# Recognizing a charged surface on a Chloroflexota nucleotidyltransferase

The site on this nucleotidyltransferase from a Chloroflexota bacterium mixed acidic and basic side chains with hydrophobic patches and exposed backbone. An antibody Fv had to cover the nonpolar parts while replacing the water stripped from the polar ones.

Target sequence: MTRLHTDHPLVQVETDLDGVPTLLRLNGVTHGEVGICNRWLVDDDWWREPVARHYYKLVTRDGLLCTVYLDEIRGTWHLERIFD

Starting Fv: VH: QVQLQQSDAELVKPGASVKISCKASGYTISRNAMHWVKQKPEQGLEWIGYIILRSGKTKYNEKFKGKATLTADKSSSTAYMQLNSLTSEDSAVYFCKMNPPHYWGQGTTLTVSS VL: DIVMTQSQKFMSTSLGNRVSVTCKASQNVEELLAWFQQKPGQSPKTLIYSARFRNSGVPDRFTGSGSGTDFTLTINNVQSEDLAEYFCQQVYELPFTFGGGTKLEIK

Computed backbone of the complex, before any changes:
Amino acid sequence: MTRLHTDHPLVQVETDLDGVPTLLRLNGVTHGEVGICNRWLVDDDWWREPVARHYYKLVTRDGLLCTVYLDEIRGTWHLERIFD
Amino acid sequence: QVQLQQSDAELVKPGASVKISCKASGYTISRNAMHWVKQKPEQGLEWIGYIILRSGKTKYNEKFKGKATLTADKSSSTAYMQLNSLTSEDSAVYFCKMNPPHYWGQGTTLTVSS
Amino acid sequence: DIVMTQSQKFMSTSLGNRVSVTCKASQNVEELLAWFQQKPGQSPKTLIYSARFRNSGVPDRFTGSGSGTDFTLTINNVQSEDLAEYFCQQVYELPFTFGGGTKLEIK
Repeated sequence: MTRLHTDHPLVQVETDLDGVPTLLRLNGVTHGEVGICNRWLVDDDWWREPVARHYYKLVTRDGLLCTVYLDEIRGTWHLERIFD
Repeated sequence: QVQLQQSDAELVKPGASVKISCKASGYTISRNAMHWVKQKPEQGLEWIGYIILRSGKTKYNEKFKGKATLTADKSSSTAYMQLNSLTSEDSAVYFCKMNPPHYWGQGTTLTVSS
Repeated sequence: DIVMTQSQKFMSTSLGNRVSVTCKASQNVEELLAWFQQKPGQSPKTLIYSARFRNSGVPDRFTGSGSGTDFTLTINNVQSEDLAEYFCQQVYELPFTFGGGTKLEIK
């Protein structure tokens, strides 16, 4: 199976020149002034499907708390989860 | 101001090797993949492979395994593609490409002639 | 390998018109598709990524749509500088394959 992104919908993220998220667009809503709560890397280049991801736990000014990641191979951003 | 600057055009003989460089400037590239693409006028665009600059990990299109070798120098933000055992079929324009951000190098023309 | 087909190799249009460039994948690629513009004598430029997200600096008259196997790049209010070749590329599974290209002429 090569459909690794079906569970994590695409999102649009803008970044600064260091690649750090500054703005998130989700469901037609623009969330500026994001704060970075945490960040981590996941690498899995075993025998099957290469995975290189940079995860960010974000909080927005309007109270959205979520985890997004950059797929470093494809250059796409994905929403992993939203926290209540 | 982000720029991918590739090395100059090359004219080489069959059987030789060439090493094309791609230097990134104006952006901190610590977590990006650098992709390489071949373009021939009559055959379109072909994806060669990528290298992840922070780890050096690579993947290749099977068509280019043994032909292309991708490396990187993290300290200089420079990626390299070496092409071996050159033939006239390797004559093409070669691009490096980064995402994100979505930028292409200016291209390096390789001419292989006897 | 996933085959990307751009059925129209050449298109001709007039300034101000709307034109649609199509791209068909041989299997589901979700929304993992990009569109590139290549003007004569230049390197490619990324217009659209993830099927519908416009790259920074790309005019609003360029829009991408579709998912799965059928994708469209729409150019509204075509300008003289839109003379170029347009390519799609799937980034769903390796190798990341390109369409054959569509050359747009402006009269």

All structures and binding outcomes here were computational estimates, and none was measured. H: and L: mark the antibody's heavy and light chains, each numbered sequentially, and unprefixed residues belong to the target. Each mutant was made from, and compared with, the best design so far.

## L:p.Asn28Ser, L:p.Leu32Gly, L:p.Ser50Asn and L:p.Tyr92Leu

In CDR-L1, L:Asn28 had no lasting contact, while L:Leu32 covered His5 and Leu10. L:Ser50 in CDR-L2 met Leu10, and L:Tyr92 in CDR-L3 lay against Arg3 and hydrogen-bonded to Arg74 through its backbone.

The modelled interaction got weaker. L:Asn50 added Thr76, but L:Gly32 touched nothing and L:Leu92 kept only the backbone bond. Lost packing probably explained the decline.

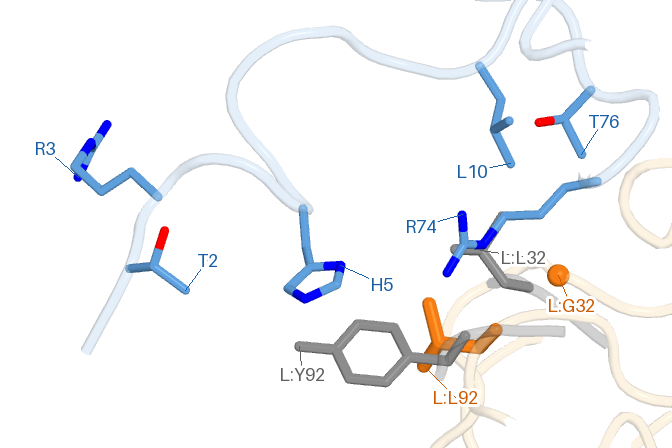
L:p.Tyr92Leu and L:p.Leu32Gly near Arg3, His5, Leu10 and Arg74, with old side chains gray, new ones orange and target residues blue. The close-ups each come from a single predicted structure, whose polar contacts are dashed; a bond that most other predictions lack is treated as absent in the text.

## H:p.Ala33Ser, H:p.Lys57Arg and L:p.Tyr92Phe

H:Ala33 in CDR-H1 bonded backbone to backbone with Glu72, H:Lys57 in CDR-H2 paired with Asp45, and L:Tyr92 met Arg3 and Arg74.

Computed binding held steady, so the starting design stayed. Serine added hydrogen bonds to the Glu72 and Ile73 backbone, and arginine preserved the salt bridge. Phenylalanine kept tyrosine's contacts, suggesting that the hydroxyl was dispensable.

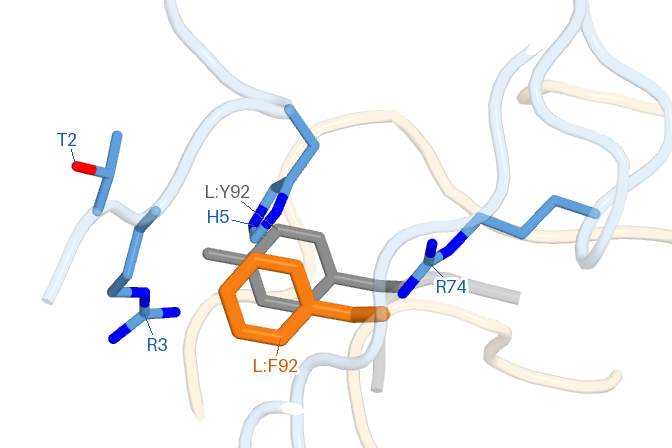
L:p.Tyr92Phe beside Arg3, His5 and Arg74.

## H:p.Lys57Val, H:p.Asn99Phe and L:p.Arg54Asn

H:Lys57 neutralized Asp45, H:Asn99 in CDR-H3 bonded to the Arg74 backbone, and L:Arg54 in CDR-L2 grazed Gln12.

The mutant was expected to bind about as well and was not kept. Its pose shifted: H:Val57 met Pro50, H:Phe99 covered Arg74 and Gly75, and the L:Asn54 backbone bonded to Gln12. These gains may have offset the lost bonds to Asp45, Arg74 and Asp18.

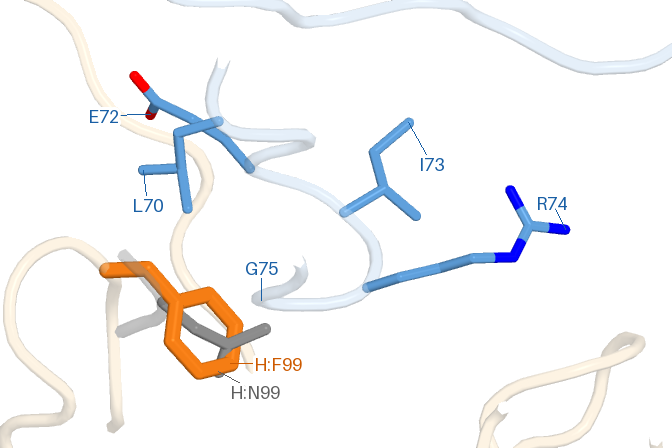
H:p.Asn99Phe near Arg74 and Gly75, with the old binder laid onto the new pose.

## H:p.Thr28Arg, H:p.Arg31Ile and H:p.Ala33Tyr

In CDR-H1, H:Thr28 hydrogen-bonded to Asp18 and H:Ala33 to the Glu72 backbone. H:Arg31 bound the Asp18 backbone and rested on His54, close to the like charge of Arg39.

These changes were predicted to weaken binding. H:Arg28 merely leaned on Asp18, H:Ile31 made little contact, and H:Tyr33 covered Ala52, Glu72 and Ile73 without the backbone bond. Bulk apparently substituted poorly for hydrogen bonding.

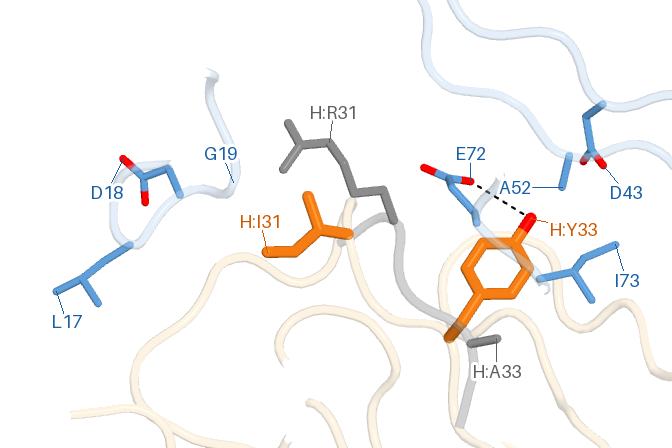
H:p.Arg31Ile and H:p.Ala33Tyr near Asp18, Ala52, Glu72 and Ile73.

## H:p.Thr28Ile, H:p.Arg31His and L:p.Phe53Leu

H:Thr28 and H:Arg31 both bonded to Asp18, while L:Phe53 in CDR-L2 spanned Leu10, Val11 and Gln12.

Predicted affinity hardly moved. H:Ile28 and L:Leu53 only brushed the target, but H:His31 hydrogen-bonded to His54 and Glu72. Those bonds, and removal of a positive charge near Arg39, may have compensated.

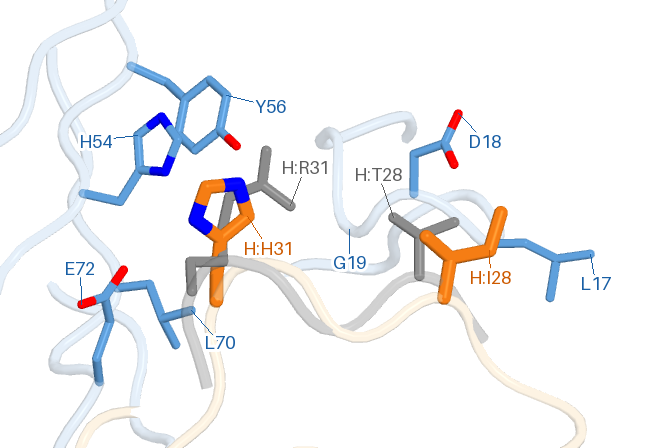
H:p.Arg31His and H:p.Thr28Ile near Asp18, His54 and Glu72.

## H:p.Pro100Leu, L:p.Asn28Lys and L:p.Ser50Ile

H:Pro100 in CDR-H3 sat against Leu70 and Gly75, L:Asn28 had no steady partner, and L:Ser50 touched Leu10.

The modelled interaction was essentially unchanged. H:Leu100 lost Leu70, L:Ile50 gained Thr76, and L:Lys28 remained unengaged, which suggested an even trade of packing.

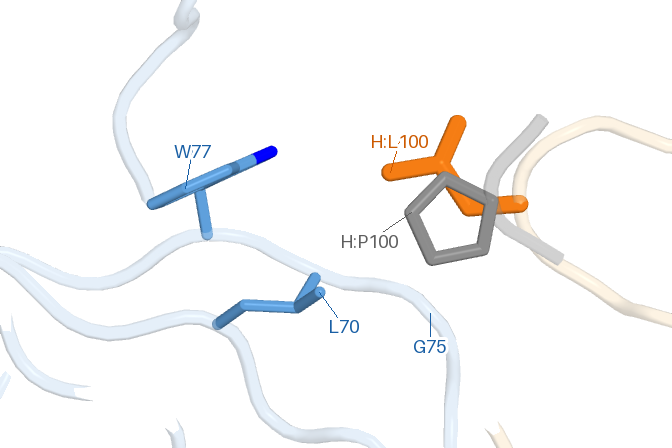
H:p.Pro100Leu beside Leu70, Gly75 and Trp77.

## H:p.Arg31Tyr, H:p.Ala33Ser, H:p.Asn99Asp and L:p.Glu30Tyr

H:Arg31, H:Ala33 and H:Asn99 bonded to the backbone of Asp18, Glu72 and Arg74, respectively. L:Glu30 in CDR-L1 hydrogen-bonded to Thr6.

Computed binding again stayed level, leaving the starting design in place. H:Tyr31 bonded to Arg39 and covered Leu41, His54 and Glu72, while H:Ser33 added its backbone bonds. H:Asp99 and L:Tyr30 gave up hydrogen bonds, possibly cancelling those gains.

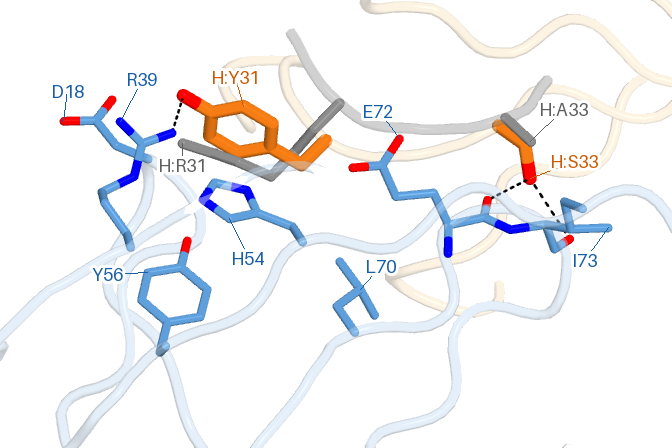
H:p.Arg31Tyr and H:p.Ala33Ser near Arg39, His54, Glu72 and Ile73.

## H:p.Arg31Asn, H:p.Ala33Ser, H:p.Ile52Leu and L:p.Glu93Ser

H:Arg31 lay between Asp18, Arg39 and His54, and H:Ala33 bonded to Glu72. H:Ile52 in CDR-H2 skimmed Ala52 and Ile73, as L:Glu93 in CDR-L3 did Thr2.

Computed binding went up, and this mutant became the best design so far. H:Asn31 bonded to His54 without opposing Arg39, H:Ser33 gripped the Glu72 and Ile73 backbone, and H:Leu52 settled against Ala52, Glu72 and Ile73. L:Ser93 lay near Arg48 and Glu49. Charge relief and closer fit were plausible causes, though no change was tested alone.

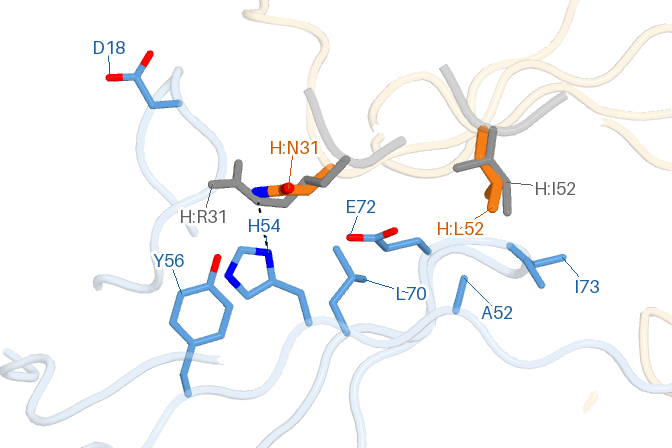
H:p.Arg31Asn and H:p.Ile52Leu near Ala52, His54, Glu72 and Ile73.

## H:p.Tyr27Glu, H:p.Arg54Asn and H:p.Asn99Tyr

H:Tyr27 in CDR-H1 skirted the region around Leu17. H:Arg54 in CDR-H2 lay on Leu41 and formed salt bridges with Asp43 and Glu72, while H:Asn99 bonded to the Ile73 backbone and touched Arg74.

The mutant was expected to be a weaker binder. H:Glu27 met Leu17, and H:Tyr99 covered Arg74 and Gly75 without hydrogen bonding. H:Asn54 lost its salt bridges, a likely cost even though H:Lys57 took over Asp43.

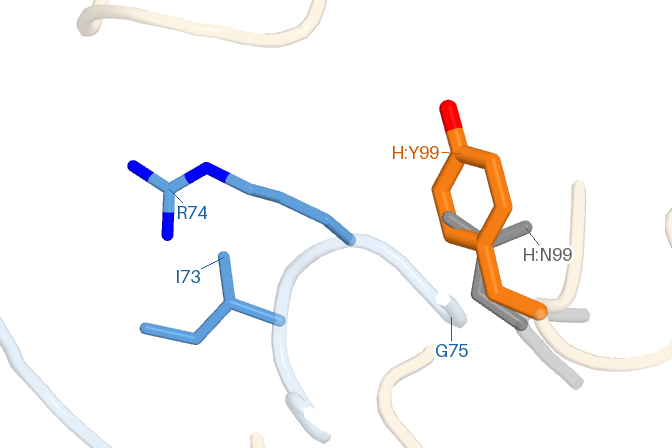
H:p.Asn99Tyr beside Ile73, Arg74 and Gly75.

## H:p.Tyr50Phe, L:p.Phe53Trp and L:p.Ser93Glu

H:Tyr50 in CDR-H2 touched Pro50 and Ile73, L:Phe53 covered Leu10 and Gln12, and L:Ser93 hovered near Arg48 and Glu49.

The changes were expected neither to help nor to hurt, and were dropped. H:Phe50 kept Ile73, L:Trp53 added Val11, and L:Glu93 just reached Arg74. Both aromatic positions seemed to tolerate another ring.

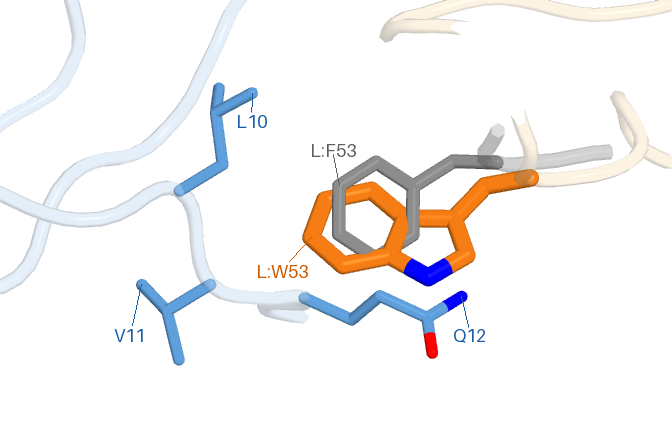
L:p.Phe53Trp against Leu10, Val11 and Gln12.

## H:p.Asn31Tyr, H:p.Asn32Ser and L:p.Val91Ile

H:Asn31 bonded to His54, and its neighbor H:Asn32 grazed Glu72. L:Val91 in CDR-L3 held Arg74 through packing and a backbone hydrogen bond.

The modelled interaction got stronger, and all three changes were carried forward. H:Tyr31 spread across Leu41, His54 and Glu72, while H:Ser32 and L:Ile91 kept their predecessors' contacts. The ring's broader coverage probably contributed, although it had brought no net gain in an earlier combination.

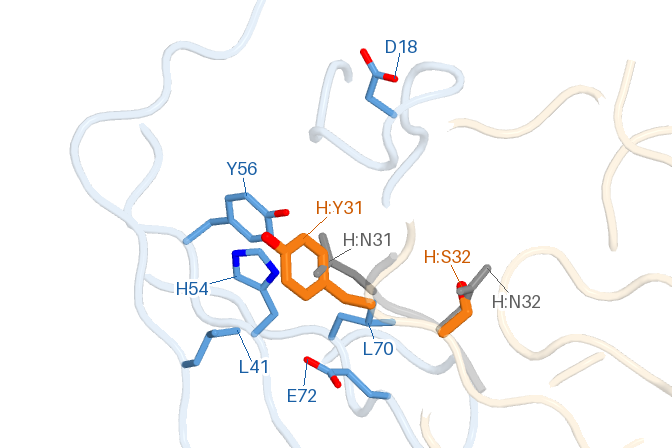
H:p.Asn31Tyr and H:p.Asn32Ser near Leu41, His54 and Glu72.

## H:p.Ser33Phe, L:p.Ile91Val, L:p.Ser93Thr and L:p.Phe96Tyr

H:Ser33 bonded to the Glu72 and Ile73 backbone. In CDR-L3, L:Ile91 held Arg74, L:Ser93 now bonded to Glu49, and L:Phe96 covered Ile73 and Arg74.

Computed binding fell sharply. The complex could not be modelled reliably, so its contacts were unknown. Crowding by H:Phe33 was a reasonable suspicion, since tyrosine there had also accompanied a decline, but the other changes could not be excluded.

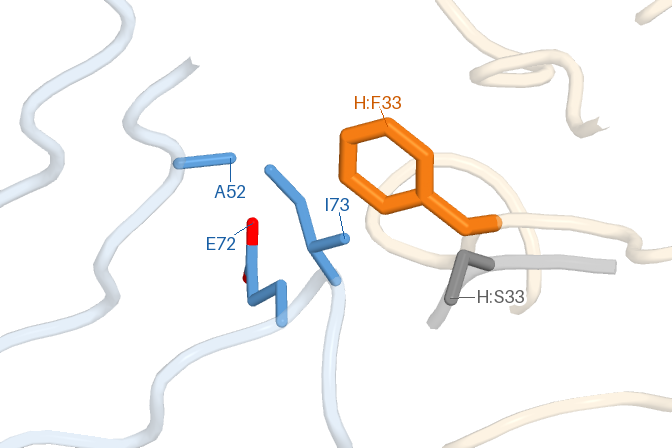
H:p.Ser33Phe near Ala52, Glu72 and Ile73.

## H:p.Tyr27Asp, H:p.Leu52Asn and L:p.Phe96Met

H:Tyr27 rested on Leu17, H:Leu52 on Ala52, Glu72 and Ile73, and L:Phe96 on Ile73 and Arg74.

Predicted binding was similar, and the mutant was set aside. H:Asp27 scarcely reached Leu17 and L:Met96 kept only Arg74. H:Asn52 gained a hydrogen bond to Glu72, perhaps making up for lost packing.

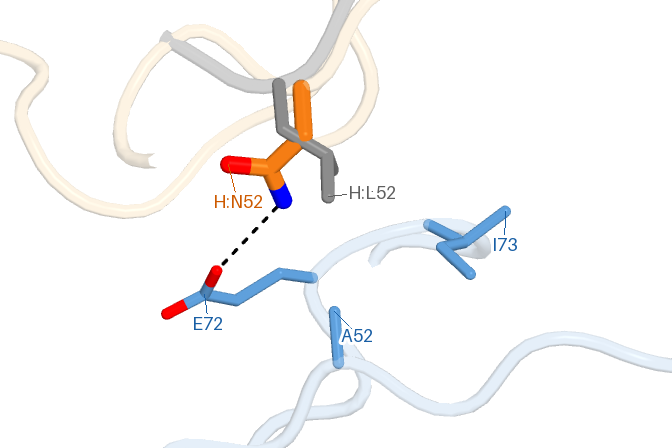
H:p.Leu52Asn beside Ala52, Glu72 and Ile73.

## L:p.Ser50Tyr, L:p.Tyr92Asn and L:p.Ser93Gly

L:Ser50 touched Leu10, L:Tyr92 lay on Leu4 with its backbone bonded to Arg74, and L:Ser93 bonded to Glu49.

Together these changes were expected to hurt. L:Tyr50 added His78, but L:Asn92 retained only the backbone bond and L:Gly93 lost Glu49. As with L:Leu92 earlier, removing the ring may have loosened the hold on the target's N-terminal segment.

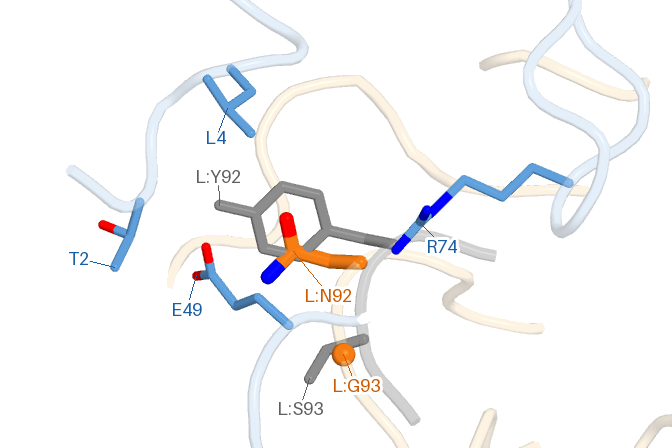
L:p.Tyr92Asn and L:p.Ser93Gly near Leu4, Glu49 and Arg74.

## H:p.Thr28Asn, H:p.Leu53Val and H:p.Pro101Lys

H:Thr28 bonded to Asp18 and the Leu17 backbone. Neither H:Leu53 in CDR-H2 nor H:Pro101 in CDR-H3 had a persistent contact.

The changes were predicted to strengthen binding, making this mutant the best design so far. H:Asn28 preserved threonine's bonds, H:Val53 remained unengaged, and H:Lys101 hydrogen-bonded to Thr15. H:Asn99 also gained bonds to the Ile73 and Arg74 backbone, so replacing proline may have both supplied a donor and let the loop settle.

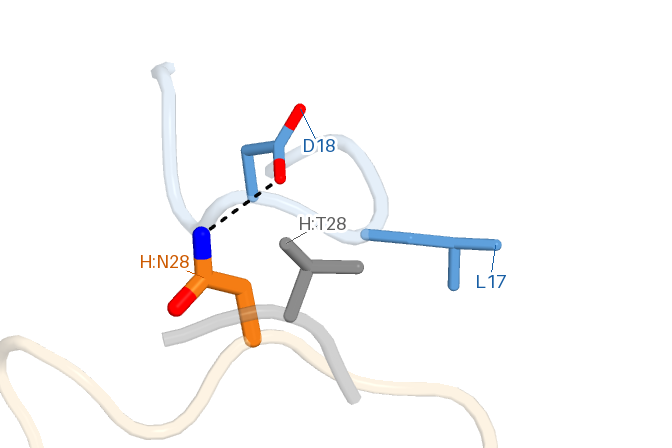
H:p.Thr28Asn beside Leu17 and Asp18.

## H:p.Leu52Tyr, H:p.Asn99Trp, L:p.Asn28Asp and L:p.Glu31Tyr

H:Leu52 met Ala52 and Glu72, while H:Asn99 bonded to the Ile73 and Arg74 backbone. In CDR-L1, L:Asn28 was free and L:Glu31 touched Leu10.

The mutant was expected to be a much weaker binder. Light-chain contacts at the changed positions stayed the same, and H:Tyr52 even bonded to Glu72. However, H:Trp99 lost the backbone bonds, H:Asn28 released Asp18, and H:Tyr31 lost a bond to Arg39. Two large rings introduced together may have disturbed the heavy chain's fit.

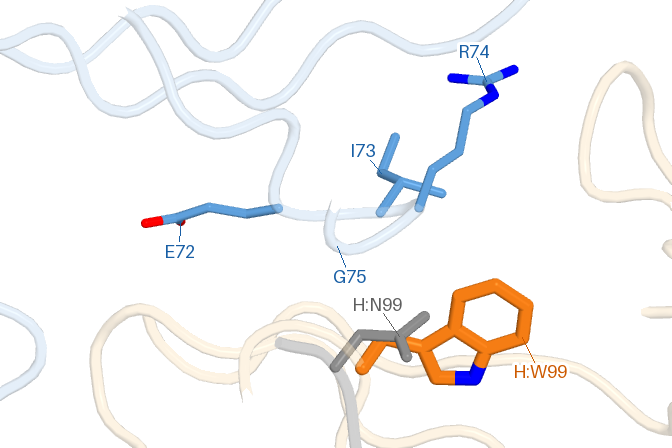
H:p.Asn99Trp beside Glu72, Ile73, Arg74 and Gly75.

## H:p.Leu52Ile, H:p.Asn99Lys and L:p.Arg54His

H:Leu52 covered Ala52 and Glu72, H:Asn99 bound the Ile73 and Arg74 backbone, and L:Arg54 brushed Gln12.

Computed binding showed no clear change, and the mutant was not kept. H:Ile52 added Ile73, L:His54 made no lasting contact, and H:Lys99 lay along Arg74 and Gly75 without the backbone bonds. Those bonds therefore seemed dispensable in some settings.

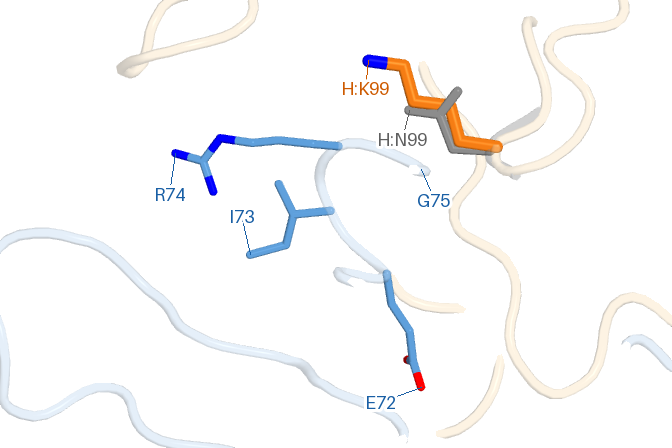
H:p.Asn99Lys beside Glu72, Ile73, Arg74 and Gly75.

## What the target asked of a binder

The overall best design carried H:p.Thr28Asn, H:p.Arg31Tyr, H:p.Asn32Ser, H:p.Ala33Ser, H:p.Ile52Leu, H:p.Leu53Val, H:p.Pro101Lys, L:p.Val91Ile and L:p.Glu93Ser. Its interface was modelled with confidence, and it was predicted to bind far more strongly than the starting Fv.

Final Fv: VH: QVQLQQSDAELVKPGASVKISCKASGYNISYSSMHWVKQKPEQGLEWIGYILVRSGKTKYNEKFKGKATLTADKSSSTAYMQLNSLTSEDSAVYFCKMNPKHYWGQGTTLTVSS VL: DIVMTQSQKFMSTSLGNRVSVTCKASQNVEELLAWFQQKPGQSPKTLIYSARFRNSGVPDRFTGSGSGTDFTLTINNVQSEDLAEYFCQQIYSLPFTFGGGTKLEIK

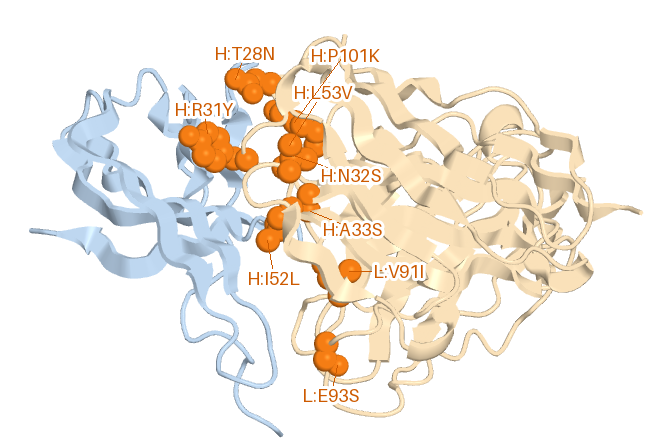
The final complex, with the target pale blue, the binder pale orange and side chains that differ from the start as orange spheres.

The predictions favored surrounding the target's Glu72 to Gly75 turn. Compact polar side chains at H:Ser33, H:His35 and H:Asn99 bonded to its backbone, while H:Tyr50, H:Leu52, L:Ile91 and L:Phe96 supplied nonpolar cover. The positive charge of H:Arg54 answered Asp43 and Glu72.

Around that center, they favored an uncharged side chain able to hydrogen-bond at H:31, ultimately tyrosine, facing Arg39, Leu41 and His54. Donors at H:Asn28 and H:Lys101 served Asp18 and Thr15, and an aromatic ring at L:92 covered the N-terminal segment.

The predictions argued against rings at H:33, tyrosine or tryptophan at H:99, loss of the H:Arg54 charge, and stripping side-chain bulk from L:32 or L:92. Because every mutant combined several changes, each of these preferences remained an inference.